# Fitting a nanobody to an ImmA/IrrE family metallo-endopeptidase

How does a binder cover exposed hydrophobic side chains while accommodating the charged groups beside them? That is the problem at this site on an ImmA/IrrE family metallo-endopeptidase from Thermomicrobia, where helices and loops mix greasy residues with acidic and basic ones.

Target sequence: MGGLPSIAGTALAEFIRRHRAHDTVPVPVIDIAEREGWEIEFRSDLGKIRGISGVYRGVKLMWINALLPLEEQRAVVAHELGHWLNGDQRVIELCQHGSFAYLWDRKLERQATLTGACLLVPSWAIREYQTIEAIAAACAVPPWLVKMRLGLV

Starting nanobody: QVQLVESGGGLVQAGGSLRLSCAASGRTSSIYEIGWFRQAPGKEREIVGAIHLQYGIKYYADSVRGRVTISRDYAQNTVYLQMNSLKPEDTAVYYCAAVVRPIKHLGFAPEQYDYWGQGTQVTVSS

This is the structural model for those sequences.
């Protein structure tokens, strides 16, 4: 029980119920994000940036680093959704040179990742599978995300 | 043990749209990824876009970004390439291809794909 976040009565819990997100694993997180109105682009030109999301000219835009392993890309989508579910104020300003400006806060980043981990790794999957590796494989997420989900990092 | 058949190619005016189909048969449950490639005369075969069938992750090459969309019909084992705002430089033979092994990254190069269709010609007139 220690280290597992409660999702009861939260925006995340309502989001999971609305999309039936935890009916099966892997959670169809890209489909869910698109149903929520996100325009997702998987880009190869982001350098070291793993992902960015925000509202630009009224459009919910999400850019994900296509050079990451596929399970990492899934984790990044969930992380970006986590920001929006947590109510984080994210404003993306695209400059003429393609650079981005937004508020950054390490605590907000960790909380977004924890929200994303709860989205991608259902409690029943933790009970069903025996090891971090088995949970990660079933949920199609990196093992480090499972460790965060379990409160071990 | 996977067969892929493209259809939907043809002649279209610049600015027009076309939807290509990639119908898969055989051991279709072994397919992890479908990629769309094109080859213009005298050029190397290049990626147009790809989709991971389980995760729904989609990639589009920069030259077509914003103008193409990959979608699929689970019931028909068919993947579509919707192309809009077509330009004469989009003229090429278009191929679909499949990866039938577990992957950690989408394949961007033709050498990463296991099975190929025969191709369908798309010609965009000015």
């Amino acid at each position: 029980m220690g280290g597992l976040p409660s999702i009861a009565g939260t925006a995340l819990a309502e989001f999971i119920r609305r999309h039936r997100a935890h009916d099966t694993v892997p959670v169809p997180v890209i489909d869910i994000a698109e149903r929520e109105g996100w325009e997702i682009e998987f880009r190869s030109d982001l350098g070291k940036i793993r992902g960015i999301s925000g509202v630009y000219r009224g459009v919910k835009l999400m850019w994900i680093n296509a050079l990451l392993p596929l399970e990492e890309q899934r984790a990044v989508v969930a992380h970006e959704l986590g920001h929006w579910l947590n109510g984080d104020q994210r404003v993306i300003e695209l400059c003429q040179h393609g650079s981005f400006a937004y508020l950054w806060d390490r605590k907000l980043e960790r909380q977004a990742t924890l929200t994303g981990a709860c989205l991608l790794v259902p409690s029943w999957a933790i009970r069903e599978y025996q090891t971090i590796e088995a949970i990660a494989a079933a949920c199609a997420v990196p093992p480090w995300l499972v460790k965060m989900r379990l409160g071990l990092v | 043990q996977v067969q892929l058949v493209e259809s939907g190619g043809g002649l279209v005016q610049a600015g027009g749209s076309l939807r290509l189909s990639c119908a898969a048969s055989g051991r279709t449950s072994s397919i992890y990824e479908i990629g769309w490639f094109r080859q213009a005369p005298g050029k190397e075969r290049e990626i147009v876009g790809a989709i991971h069938l389980q995760y729904g992750i989609k990639y589009y090459a920069d030259s077509v970004r914003g103008r193409v969309t990959i979608s699929r019909d689970y019931a028909q084992n068919t993947v579509y390439l919707q192309m809009n705002s077509l330009k004469p430089e989009d003229t090429a033979v278009y191929y679909c291809a499949a990866v039938v092994r577990p992957i950690k990254h989408l394949g961007f190069a033709p050498e990463q794909y296991d099975y190929w269709g025969q191709g369908t010609q798309v010609t965009v007139s000015s």

All structures and binding effects here come from computation, not measurement. Numbering runs sequentially along each chain, without an antibody scheme. Every edit is in the binder, and each mutant is built from and compared with the running best.

## Mutant 1

Q: Is binding weaker or stronger with Tyr55 to Asp, Ile57 to Ala and Phe108 to Arg?

A: Far weaker, by prediction, so the starting design stays. In CDR2, Tyr55 lies against target Leu70, Arg74 and Ala140 and hydrogen-bonds to Glu71, while binder Ile57 meets target Ile30, Phe42, Leu70 and Gln73. In CDR3, Phe108 covers target Leu67. The mutant cannot be placed reliably, plausibly because so much hydrophobic surface is removed.

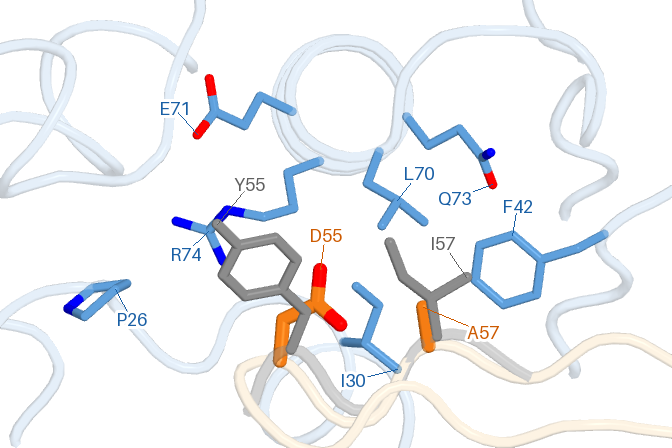
Tyr55 to Asp and Ile57 to Ala are overlaid on the earlier pose near target Phe42 and Leu70, with old side chains gray, new ones orange and target residues blue. Dashes in these pictures mark polar contacts in a single prediction; only those that persist from model to model count as bonds in the text.

## Mutant 2

Q: Do Lys104 to Glu and Gly107 to Leu affect binding?

A: They seem to: predicted binding improves, and both CDR3 edits are kept. Position 104 retains its backbone hydrogen bond with target Leu70 despite the charge reversal, and position 107 makes no lasting contact before or after. Binder Arg72 gains a salt bridge to target Asp31, while Tyr59, Arg65 and Leu106 of the binder lose some packing. Contacts at the edited positions do not explain the gain.

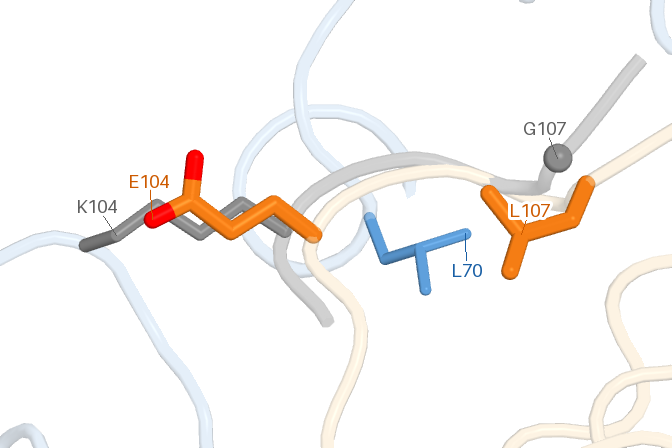
Lys104 to Glu and Gly107 to Leu appear with target Leu70.

## Mutant 3

Q: What is the binding consequence of Ile103 to Ser, Glu104 to Ile and Leu106 to Asp?

A: Greatly reduced predicted binding, and the edits are dropped. All three CDR3 positions adjoin target Leu70: Ile103 rests on it, Glu104 bonds to its backbone and Leu106 grazes it. No dependable pose emerges, perhaps because serine and aspartate are poor neighbours for leucine.

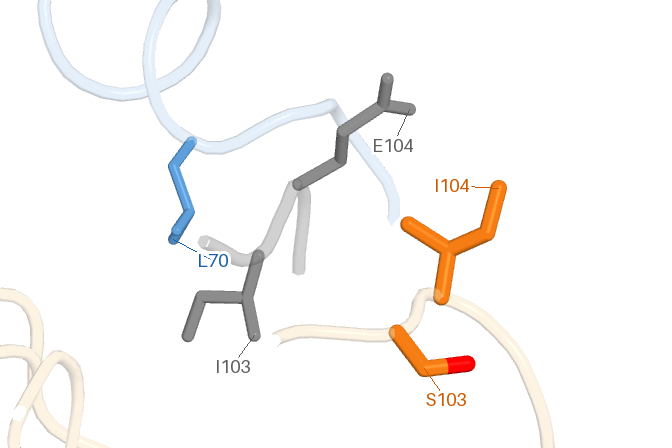
Glu104 to Ile and Ile103 to Ser are overlaid on the earlier pose beside target Leu70.

## Mutant 4

Q: Would you expect Gly56 to Glu, Ile103 to Phe and Leu106 to Lys to destabilise the complex?

A: Yes, severe destabilisation is predicted, so none is kept. Gly56 in CDR2 had brushed target Ile30, and the other two bordered target Leu70. The mutant's placement is uncertain. Added charge beside hydrophobic residues, or the bulkier ring at 103, could be responsible.

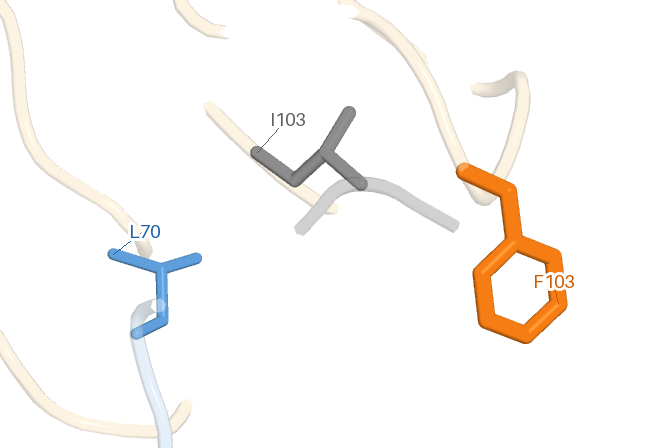
Ile103 to Phe is overlaid on the earlier pose beside target Leu70.

## Mutant 5

Q: Are Tyr55 to Asn and His105 to Arg together favourable or unfavourable for binding?

A: Strongly unfavourable in the model, and both are discarded. Asparagine probably cannot replace the ring lying across target Leu70, Arg74 and Ala140. In CDR3, His105 had touched target Pro69 and hydrogen-bonded to the Leu67 backbone. Without a trustworthy pose, the new contacts are unknown.

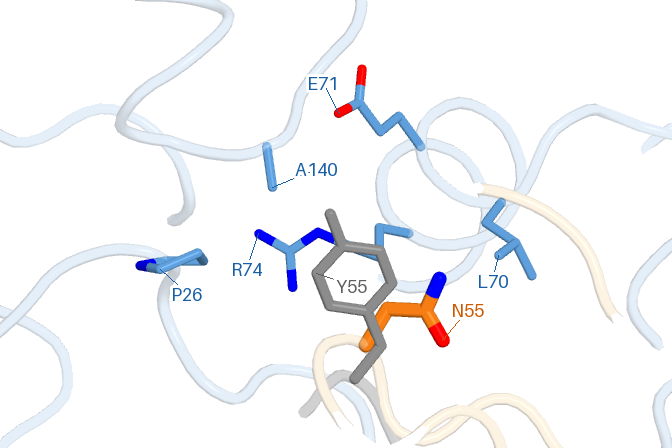
Tyr55 to Asn is overlaid on the earlier pose near target Leu70, Arg74 and Ala140.

## Mutant 6

Q: Weaker or stronger: the binder with Tyr55 to Lys and Ile57 to Leu?

A: Predicted binding is much weaker, and the running best stands. No clear binding mode is found. Lysine would replace aromatic packing with a positive charge near target Arg74, and leucine's different branching may fit less well against target Ile30 and Phe42.

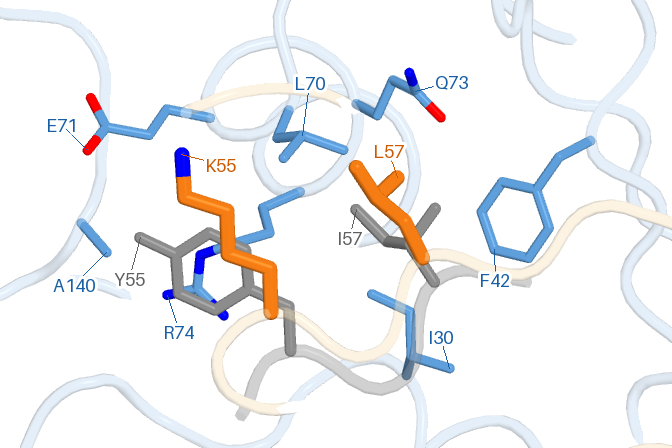
Tyr55 to Lys and Ile57 to Leu are overlaid on the earlier pose near target Ile30, Phe42 and Arg74.

## Mutant 7

Q: Does binding change with Tyr55 to Lys, Gly56 to His and Ile57 to Tyr?

A: It seems to: modelled binding weakens sharply, and nothing carries forward. CDR2 again loses its ring against target Leu70 and Arg74, while larger residues at 56 and 57 may crowd target Ile30 and Phe42. The pose is too uncertain to check this.

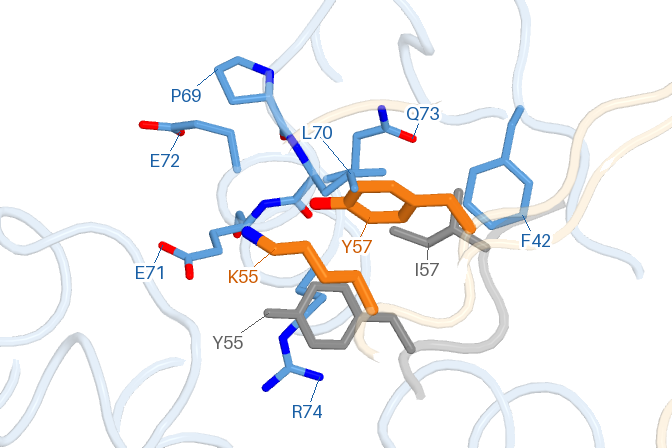
Ile57 to Tyr and Tyr55 to Lys are overlaid on the earlier pose near target Phe42, Leu70 and Arg74.

## Mutant 8

Q: How would you summarise the effect of Tyr55 to Phe and His105 to Trp?

A: Reduced binding is predicted, so neither is kept. Phe55 preserves the packing on target Leu70, Arg74 and Ala140, which may be why this setback is milder. Trp105 touches target Leu68 as well as Pro69 but lacks histidine's hydrogen bond to Leu67. Binder Leu106 regains packing on target Leu70, while binder Arg72 loses its salt bridge. The lost polar contacts may outweigh the added packing.

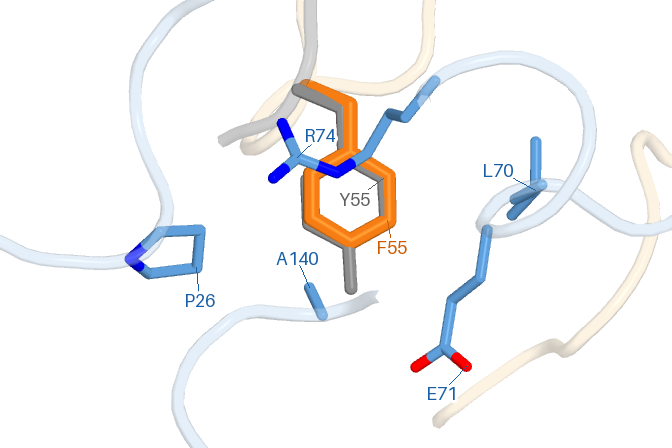
Tyr55 to Phe appears with target Leu70, Glu71, Arg74 and Ala140.

## Mutant 9

Q: Would Glu33 to Gln and Gly56 to Asn destabilise the complex?

A: No, it is predicted to be stabilised, and both edits join the running best. Position 33 in CDR1 has no steady contact either way. Where glycine only brushed target Ile30, Asn56 rests against it and hydrogen-bonds to target Asp31, a plausible but unisolated source of the gain.

Binder Tyr59 also gains a hydrogen bond to target Ser44 and packing on Ala66. Against this, binder Asp62 nears the like-charged target Asp45, and the binder loses its Arg72 salt bridge, its His105 hydrogen bond and Ile57's contact with target Leu70.

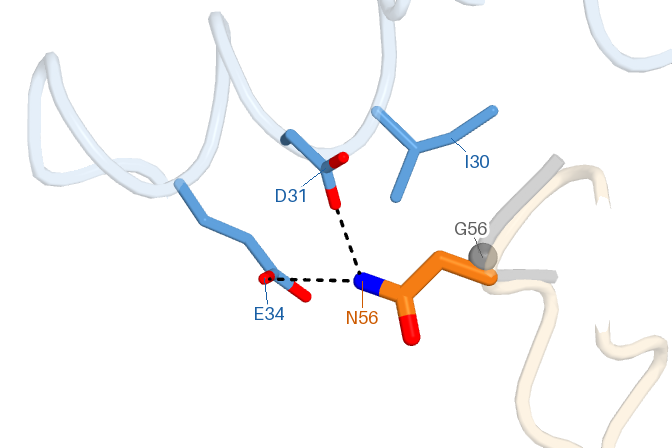
Gly56 to Asn appears with target Ile30, Asp31 and Glu34.

## Mutant 10

Q: Is combining Gln54 to Trp, Ile103 to Val and Phe108 to Ile favourable or unfavourable?

A: Unfavourable for computed binding, so it is set aside. Gln54 in CDR2 skimmed target Pro26, and tryptophan finds no steady partner. Val103 scarcely reaches target Leu70, and Ile108 loses phenylalanine's contact with target Leu67, suggesting that both are too small. A salt bridge from binder Lys58 to target Glu34 also disappears.

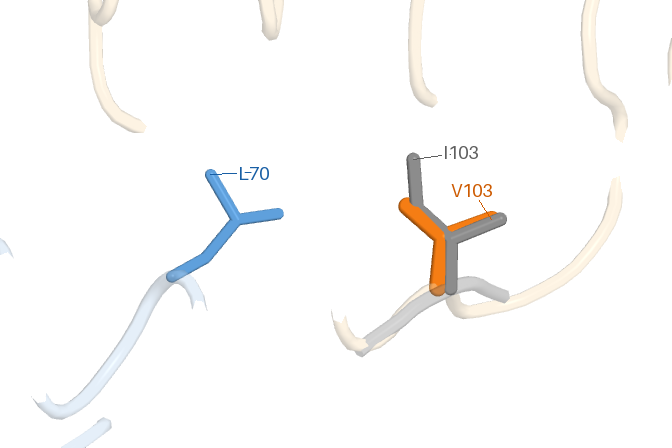
Ile103 to Val appears beside target Leu70.

## Mutant 11

Q: Do His52 to Ile and Tyr59 to Gln make binding weaker or stronger?

A: Far weaker in the prediction, and both CDR2 edits are dropped. Ile52 touches target Leu70 as histidine did. Gln59 meets target Phe42, giving up tyrosine's hydrogen bond to Ser44 and packing on Ser44 and Ala66. Binder Ile103 also slips off target Leu70. These losses may together explain the decline.

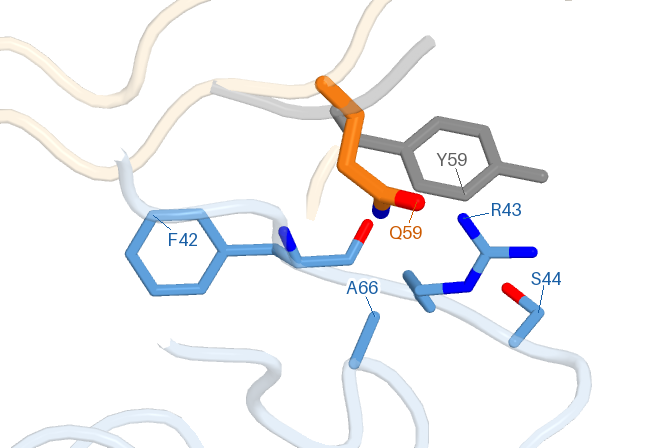
Tyr59 to Gln appears with target Phe42, Ser44 and Ala66.

## Mutant 12

Q: Do Asn56 to Asp and Ile57 to Val affect how the binder binds?

A: They seem to: predicted binding weakens greatly, so neither stays. Asp56 loses asparagine's contacts with target Ile30 and Asp31 and brings negative charge near target Glu34, whose salt bridge with binder Lys58 breaks. Val57 keeps target Phe42 but trades Ile30 and Gln73 for Leu70. Repulsion and altered packing may both contribute.

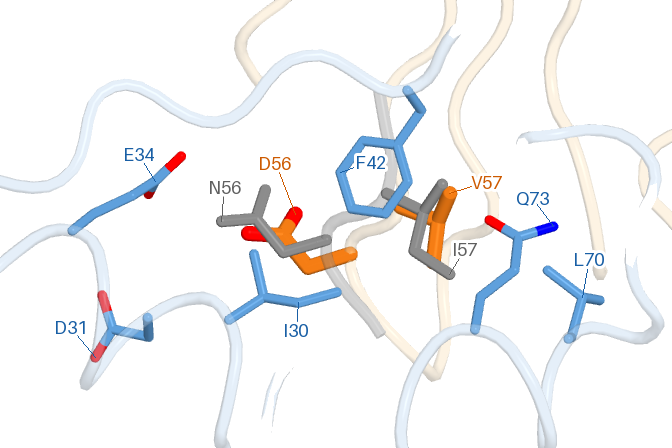
Ile57 to Val and Asn56 to Asp appear with target Ile30, Asp31, Glu34 and Phe42.

## Mutant 13

Q: What follows for binding from Tyr55 to Leu and Ile57 to Trp?

A: A large predicted reduction, leaving the running best unchanged. Both replacements are hydrophobic, yet no reliable pose results, so shape probably matters too. Leucine lacks the flat ring that covered target Leu70 and Arg74, and tryptophan may overfill the space by target Ile30, Phe42 and Gln73.

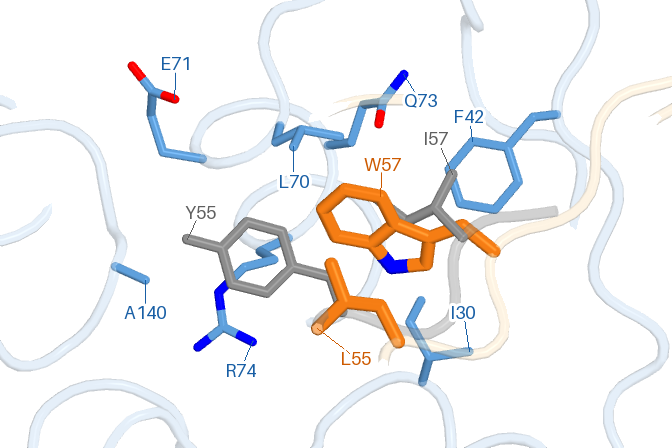
Ile57 to Trp and Tyr55 to Leu are overlaid on the earlier pose near target Phe42, Leu70 and Arg74.

## Mutant 14

Q: Would you expect Tyr32 to Pro, His105 to Tyr and Ala109 to Lys to destabilise the complex?

A: No, the modelled complex is stabilised, and all three are kept. Histidine touched target Pro69, whereas Tyr105 covers target Leu68 too. Positions 32 in CDR1 and 109 in CDR3 make no steady contact before or after. The wider packing may help, but Trp105 reached the same residues in a mutant that fared worse, so indirect effects remain possible.

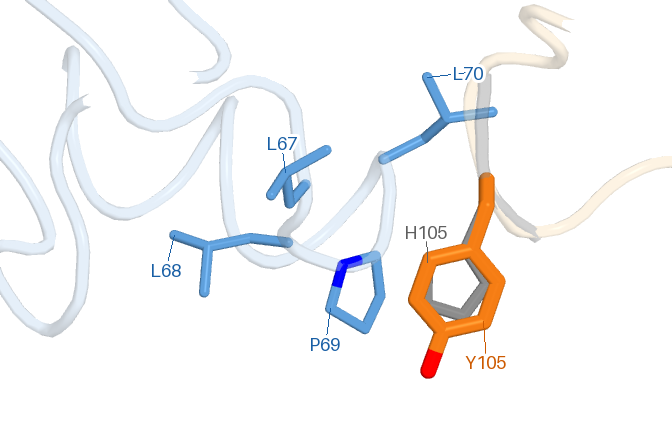
His105 to Tyr appears with target Leu68 and Pro69.

## Mutant 15

Q: Are Tyr55 to Arg, Tyr59 to Lys and Glu104 to Tyr favourable or unfavourable?

A: Highly unfavourable for predicted binding, and none is adopted. The mutant has no convincing pose. Arg55 may repel target Arg74, and Lys59 removes the ring from target Ser44 and Ala66. Glu104 bonded to target Leu70 through its backbone, so that edit's role is unclear.

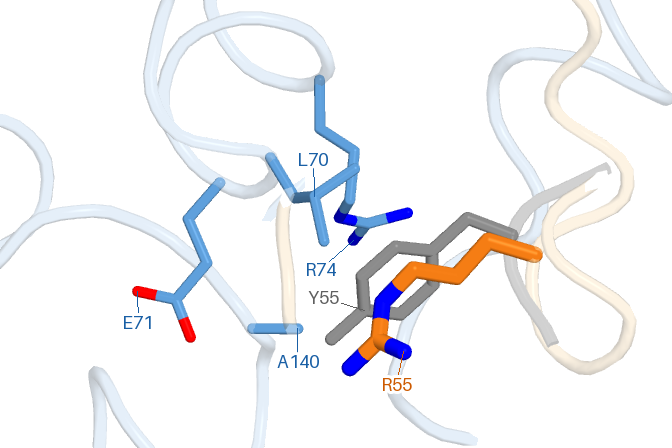
Tyr55 to Arg is overlaid on the earlier pose near target Leu70 and Arg74.

## What the target wants

Mutant 14 is the overall best, predicted to bind far better than the start. It carries Tyr32 to Pro, Glu33 to Gln, Gly56 to Asn, Lys104 to Glu, His105 to Tyr, Gly107 to Leu and Ala109 to Lys.

Final nanobody: QVQLVESGGGLVQAGGSLRLSCAASGRTSSIPQIGWFRQAPGKEREIVGAIHLQYNIKYYADSVRGRVTISRDYAQNTVYLQMNSLKPEDTAVYYCAAVVRPIEYLLFKPEQYDYWGQGTQVTVSS

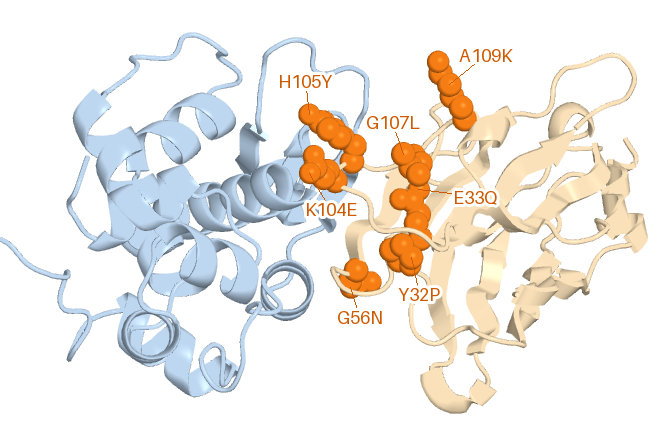
The final complex shows the target in pale blue and the binder in pale orange, with side chains changed from the start as orange spheres.

Because edits always came in groups, individual preferences are inferences. In binder CDR2, the predictions favour tyrosine at 55 over target Leu70 and Arg74, a neutral hydrogen-bond donor at 56 beside target Asp31 and Glu34, and isoleucine at 57 against target Ile30 and Phe42. They also favour keeping binder Lys58 paired with target Glu34, and binder Tyr59 against target Ser44 and Ala66.

In CDR3, they favour aliphatic side chains at 103 and 106 around target Leu70, the backbone hydrogen bond at 104, and aromatic rings at 105 and 108 along target Leu67 to Pro69. They disfavour charge at the hydrophobic contacts, an acid at 56, and either shrinking or enlarging the binder's isoleucines at 57 and 103.